Side-chain recognition between a minibinder and a DUF86 protein

The target was a DUF86 domain-containing protein from Fusobacteriaceae, and the sequence used may represent a single domain. The binder was a 70-residue miniprotein.

Target sequence: MSRKWKLRVEDALQSIYYIQEDTKNMTYEDFEDNRLVRQAVERNLEIIGEALNRIPDDIQNKYPKIPWREIIGVRNFVIHQYFQVSQDIEWDIITNDLEGLKEGLIEIKNNELEE

Starting binder sequence: SYVYSPLFVRAIKLALEKREGEEMVEMVIQAAEFEFLHNGLEEEYEEFIERFKEALKTGDKEIIKREILN

Predicted complex (target, then binder):
């Protein structure tokens, strides 16, 4: 396996950590009202999407619980940071997807590195 | 036949579930602009918006969701 996609798993895990730290103890209203946190979240979601896009397709197919296409595609909605739909999607990902994604990436790291 | 991206489907569901009235309509239109117009799919956009307008007449969010997402 290429060492380069292993680094992408670590990049994604680091960006999940930053998002979760930046948004802990926030309500959705807090998130809507905090432009700087939203910009940081949007940047980290882009990093996550790019990192996931570089993980080989055969690995992605082994872990179907991870919403690969949704997270990789988030850039289409965050590029226009002034739209309300972007904020709703961002918050939904933060609150419903990130913990499961973190767990899945740790599993990939543990299982696929030993090949 | 066009296949909706999973993120578009999720955006539509969020708009219908979490928003009301004009705000909900604006979010559905924004999501369709990202899915279709920003990818140069003008005919698909127009067809989607027409289905959405027709479904809006029902006033029932579940019917609207079903009609526009099939």

The target's site was mostly helical, with His80 and Phe83 in a loop. It combined nonpolar side chains, including Val74, Phe77, Val85 and Ile89, with acidic ones, including Glu32, Glu70, Asp88, Asp92 and Asp97. The binder met it with two helices and the loop between them. All structures and binding effects described here were computed, not measured. Each variant was built on the best design so far, called the incumbent, and compared with it.

1. Phe34Val/His38Phe altered the binder's second helix, where Phe34 had rested against the target's Phe77, His80 and Phe83, and His38 had only grazed His80. The model suggested that the pair left affinity much higher than before, and the variant became the incumbent. Val34 met the target's Asn76, Phe77 and Tyr82, Phe38 lay against His80 and Tyr82, and the binder's Leu7 and Ala31 gained contacts. A smaller residue at 34 and a nonpolar ring one turn along may have fitted this aromatic surface better, although neither swap could be credited alone.

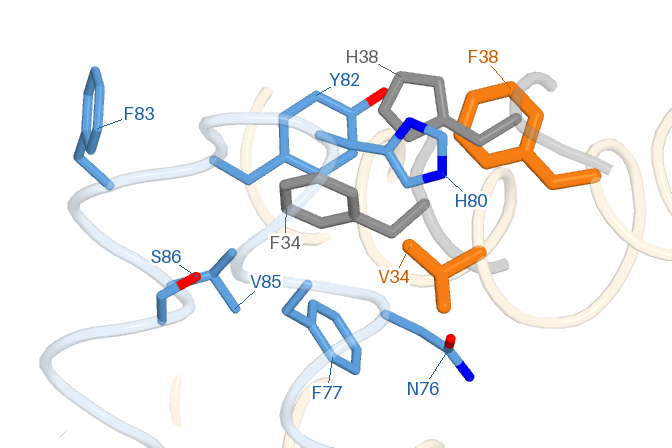
Phe34Val/His38Phe near the target's Asn76, Phe77, His80, Tyr82 and Phe83, with old side chains gray, new ones orange and target residues blue. Dashes in these pictures mark polar contacts in a single prediction; some don't hold up in repeat predictions, and the text doesn't count them.

2. Leu7Lys/Arg10Trp changed the first helix. Leu7 had touched the target's Glu70, Gly73, Val74, Phe77 and Ile89, while Arg10 had formed salt bridges with Asp92 and Asp97. In simulations of the complex, this variant bound far less favorably than the incumbent and was dropped. No reliable binding arrangement emerged. Placing a charge on a largely nonpolar patch and removing one from an acidic patch could each have been responsible.

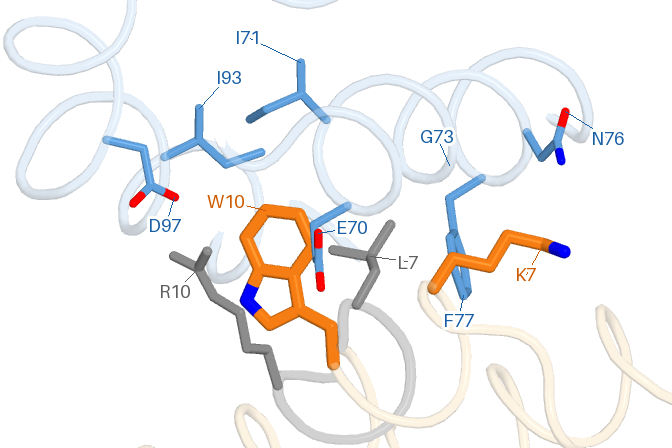
Leu7Lys/Arg10Trp with the target's Glu70, Gly73, Phe77, Ile93 and Asp97.

3. Lys18Trp replaced a first-helix residue that had made no lasting contact with the target. Predicted affinity improved, and the swap was kept. Trp18 lay against the target's Tyr28, Asp88 and Asp92, so its broad indole ring probably added buried surface where the flexible lysine had offered little. Other contacts shifted too: the binder's Gln30 traded the target's Tyr82 for Phe83 and gained a hydrogen bond to the Gln84 backbone, while the binder's Arg19 lost its hydrogen bond to the target's Tyr28.

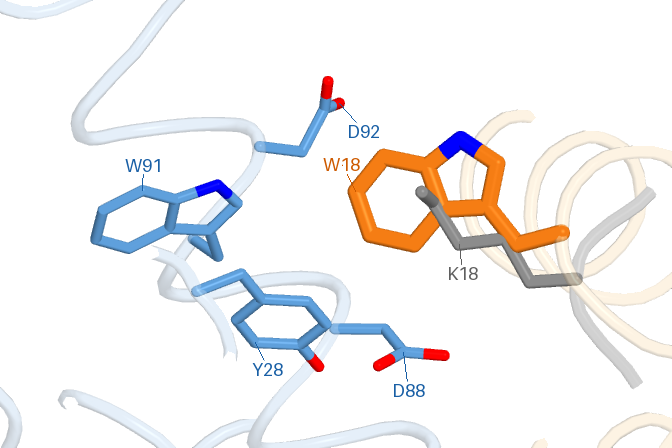
Lys18Trp with the target's Tyr28, Asp88, Trp91 and Asp92.

4. Val34Ala shortened a second-helix residue that now touched the target's Asn76, Phe77 and Phe83. The model put affinity much lower than before, so valine stayed. Ala34 reached only Phe77, and losing two methyl groups probably left the space underfilled. Together with the first variant, this suggested that position 34 suited a medium-sized nonpolar side chain.

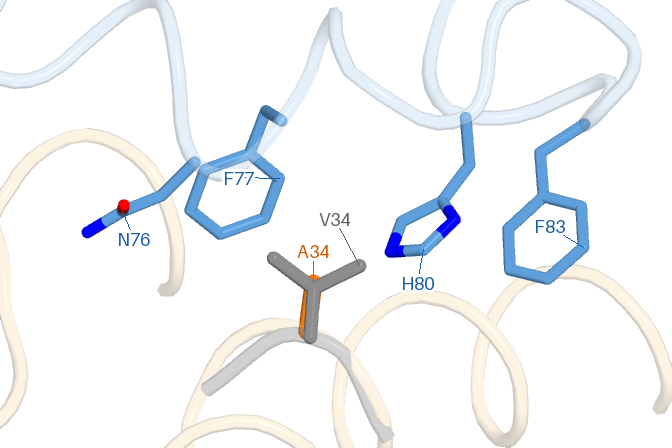
Val34Ala with the target's Asn76, Phe77, His80 and Phe83.

5. Leu14Tyr changed a first-helix residue lying against the target's Asp88, Ile89 and Asp92. The simulated variant bound far less favorably than the incumbent and was set aside. The model could not place it on the target with confidence. A long, rigid phenol side chain may have been too large for the space that leucine filled.

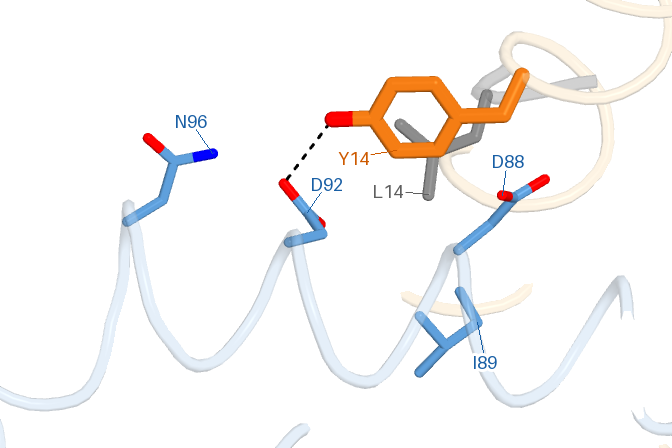
Leu14Tyr with the target's Asp88, Ile89, Asp92 and Asn96.

6. Arg10Phe/Ala11Val replaced two neighbors in the first helix. Arg10 had paired with the target's Asp92 and Asp97, and Ala11 had sat against Phe77 and Ile89. Computed affinity declined sharply, and neither swap was retained. The position of the binder on the target became uncertain. Phenylalanine could not form the salt bridges, and valine may have crowded a close approach, but the two effects were not separable.

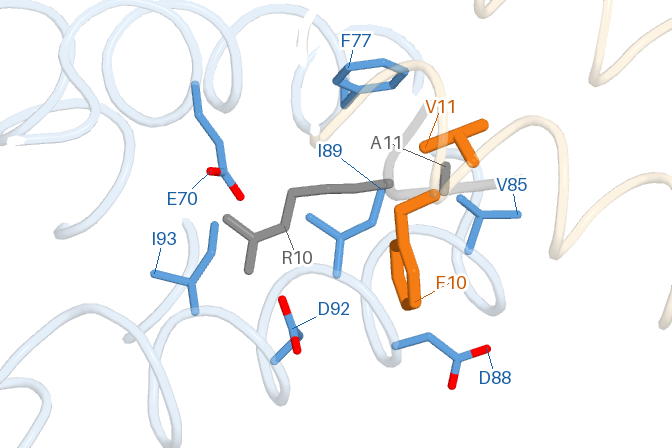
Arg10Phe/Ala11Val with the target's Glu70, Phe77, Ile89, Asp92 and Ile93.

7. Leu7Ile moved the branch point of a first-helix side chain that touched the target's Glu70, Val74, Phe77 and Ile89. The model suggested that affinity remained about where it was, and the incumbent stood. Ile7 kept all four partners and added Gly73, while contacts elsewhere were both gained and lost. The patch appeared to accept either nonpolar isomer.

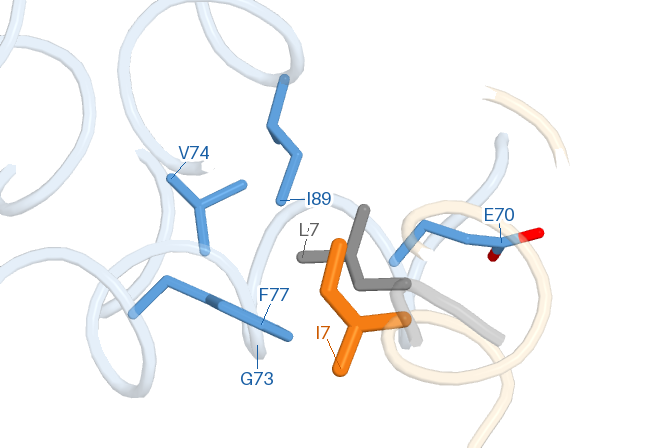
Leu7Ile with the target's Glu70, Gly73, Val74, Phe77 and Ile89.

8. Gln30Gly/Phe38Glu altered the second helix. Gln30 had touched the target's Phe83 and Val85 and hydrogen-bonded to the backbone of Gln84 and Val85, while Phe38 had lain against His80 and Phe83. In simulations the variant bound much less favorably than the incumbent, and it was discarded. Gly30 merely brushed the target's Tyr82 and Val85, and Glu38 scarcely reached Asn76 and His80. Lost hydrogen bonds, lost aromatic contact and glycine's tendency to weaken helices were all plausible causes.

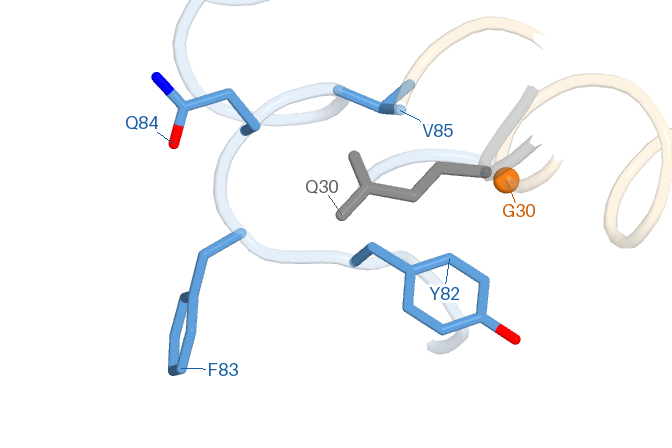
Gln30Gly with the target's Tyr82, Phe83, Gln84 and Val85.

9. Glu35Gln/Phe38Arg also changed the second helix, where Glu35 had only skimmed the target's Phe77 and Phe38 had met His80 and Phe83. Predicted affinity fell steeply, and the incumbent remained. Gln35 held no consistent contact. Arg38 touched and hydrogen-bonded to the target's His80 but missed Phe83, and the binder's Val34 lost the target's Asn76. As with glutamate, a charged residue at 38 seemed a poor substitute for a ring, though both had been tested alongside another swap.

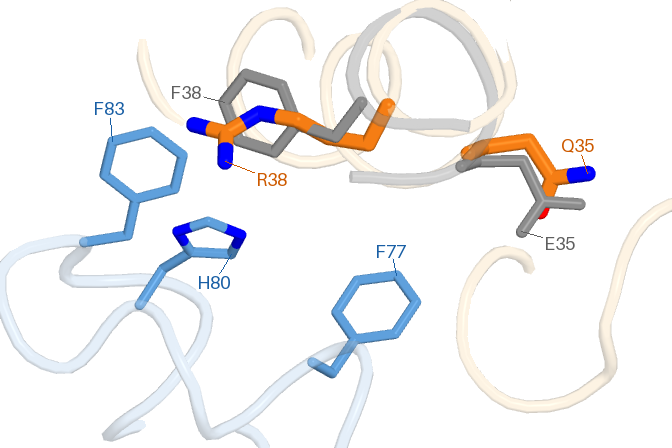
Glu35Gln/Phe38Arg with the target's Phe77, His80 and Phe83.

10. Leu7Met put an unbranched side chain where leucine had met the target's Glu70, Val74, Phe77 and Ile89. The model indicated higher affinity than before, and this variant became the incumbent. Met7 kept the same partners, while the binder's Arg10 gained a salt bridge with the target's Glu70. Methionine's flexibility may have let it fit the patch more closely than leucine or isoleucine and allowed that extra charge pair.

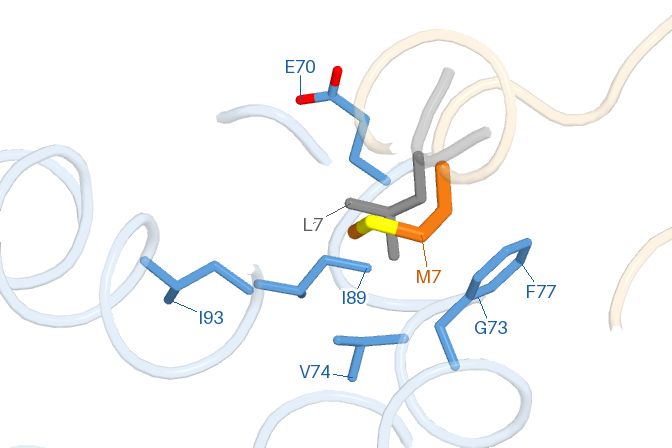
Leu7Met with the target's Glu70, Gly73, Val74, Phe77, Ile89 and Ile93.

11. Leu14Tyr was tried on the new incumbent, in which Leu14 still touched the target's Asp88, Ile89 and Asp92. The modelled variant bound far less favorably, and leucine was retained. Once more no dependable complex was obtained. Methionine at binder position 7 had apparently done nothing to make room for the ring.

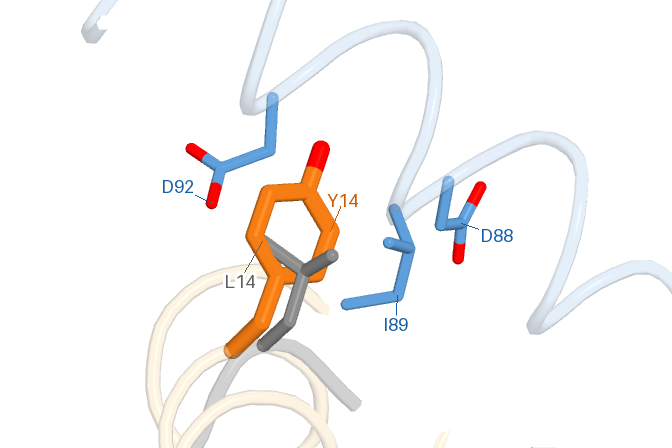
Leu14Tyr with the target's Asp88, Ile89 and Asp92.

12. Met7Leu/Gln30Lys changed one residue in each helix. Met7 had contacted the target's Glu70, Val74, Phe77 and Ile89, and Gln30 had touched Phe83 and Val85 while bonding to the backbone of Gln84 and Val85. Computed affinity declined greatly, and the pair was not adopted. Leu7 reached only Val74 and Phe77, and Lys30 made glancing contacts without the hydrogen bonds. The binder's Val34 and Phe38 also lost the target's Phe83. Since leucine and methionine had differed more modestly on their own, lysine probably contributed to the decline.

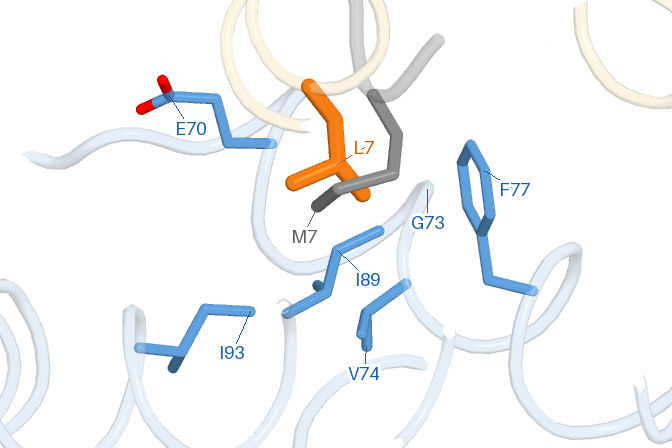
Met7Leu with the target's Glu70, Gly73, Val74, Phe77, Ile89 and Ile93.

13. Arg10Met replaced the first-helix residue that now bridged to the target's Glu70, Asp92 and Asp97. The model suggested much lower affinity than before, so arginine stayed. No trustworthy placement of the binder was found. Methionine was long and flexible but uncharged, and this single swap implied that the acidic cluster needed arginine's charged, hydrogen-bonding tip. That reading also fitted the earlier variants carrying tryptophan and phenylalanine here.

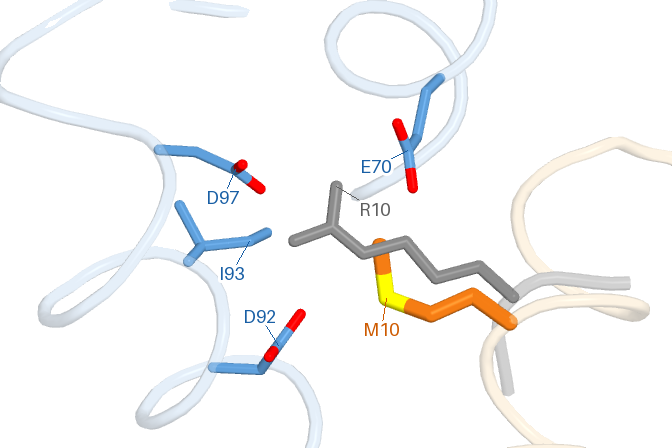
Arg10Met with the target's Glu70, Asp92, Ile93 and Asp97.

14. Leu14Tyr/Gln30Ser involved both helices. Leu14 had rested against the target's Asp88, Ile89 and Asp92, and Gln30 had engaged the stretch from Phe83 to Val85. In simulations the variant bound far less favorably than the incumbent and was dropped. Its arrangement on the target was unresolved. Leu14Tyr alone had produced the same result, so little could be learned about serine.

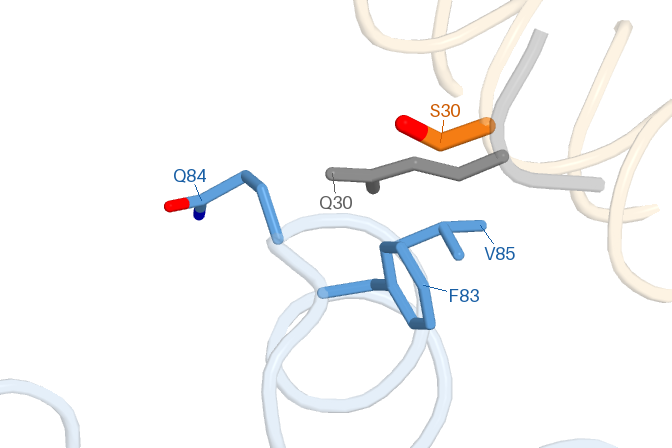
Gln30Ser with the target's Phe83, Gln84 and Val85.

15. Pro6Asp/Gln30Leu replaced a first-helix proline lying against the target's Arg69 and Glu70, along with the glutamine bonded to the backbone of the target's Gln84 and Val85. Predicted affinity dropped markedly, and the incumbent stood. Asp6 formed a salt bridge with Arg69 and still touched Glu70, whereas Leu30 hardly reached Val85. The new charge pair may not have offset the lost hydrogen bonds, although aspartate beside the acidic Glu70 could have carried its own cost.

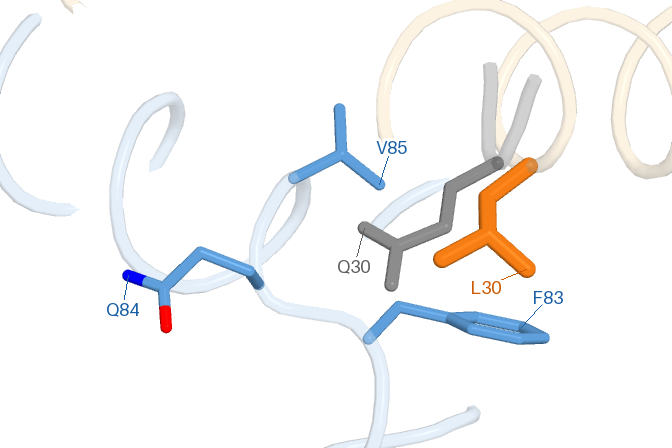
Gln30Leu with the target's Phe83, Gln84 and Val85.

16. Met27Asn/Glu33Asp shortened two second-helix residues. Met27 had touched the target's Gln84, Val85 and Asp88, and Glu33 had only brushed Phe83. The model placed affinity higher than before, and both swaps were kept. Asn27 hydrogen-bonded to the target's Gln84 and Asp88 and stayed against Val85, while Asp33 had no persistent partner. The binder's Glu23 also gained a hydrogen bond to the target's Gln84. A small amide plausibly suited this polar spot better than methionine, but neither swap was tested alone.

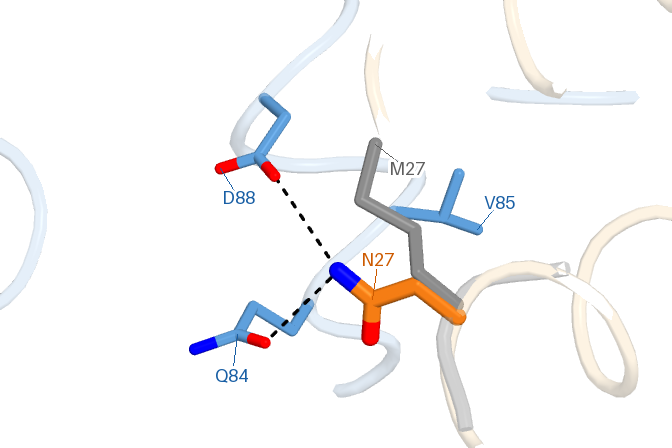
Met27Asn with the target's Gln84, Val85 and Asp88.

This last variant was the best overall, carrying Leu7Met/Lys18Trp/Met27Asn/Glu33Asp/Phe34Val/His38Phe. It was predicted to bind far better than the starting design, through a confidently modelled interface.

Final binder sequence: SYVYSPMFVRAIKLALEWREGEEMVENVIQAADVEFLFNGLEEEYEEFIERFKEALKTGDKEIIKREILN

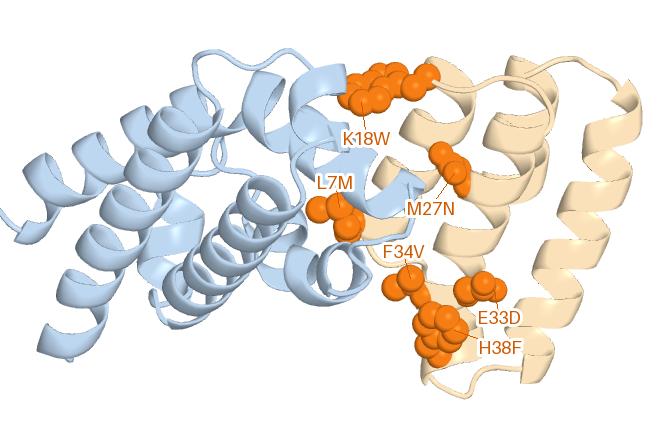
The whole final complex, with the target pale blue, the binder pale orange and side chains that differ from the start shown as orange spheres.

On the binder's first helix, the predictions favored arginine at 10 for the target's Glu70, Asp92 and Asp97, and a flexible nonpolar side chain at 7, with methionine preferred, for Val74, Phe77 and Ile89. They favored leucine at 14 against the target's Ile89 and tryptophan at 18 against its Tyr28 and Trp91. The binder's Ala11 stayed close to the target's Phe77 and Ile89, and its untested loop residue Arg19 paired with the target's Glu32 and Asp88.

On the second helix, the predictions favored valine at 34 and phenylalanine at 38 for the target's Phe77, His80 and Phe83, and amides at 27 and 30 for hydrogen bonds to Gln84, Val85 and Asp88. The evidence for 27, 30 and 38 came only from combined swaps. The clearest things to avoid were an uncharged residue at 10, tyrosine at 14 and alanine at 34. Less certainly, the predictions also argued against a charge at 7 or 38 and against giving up the glutamine at 30.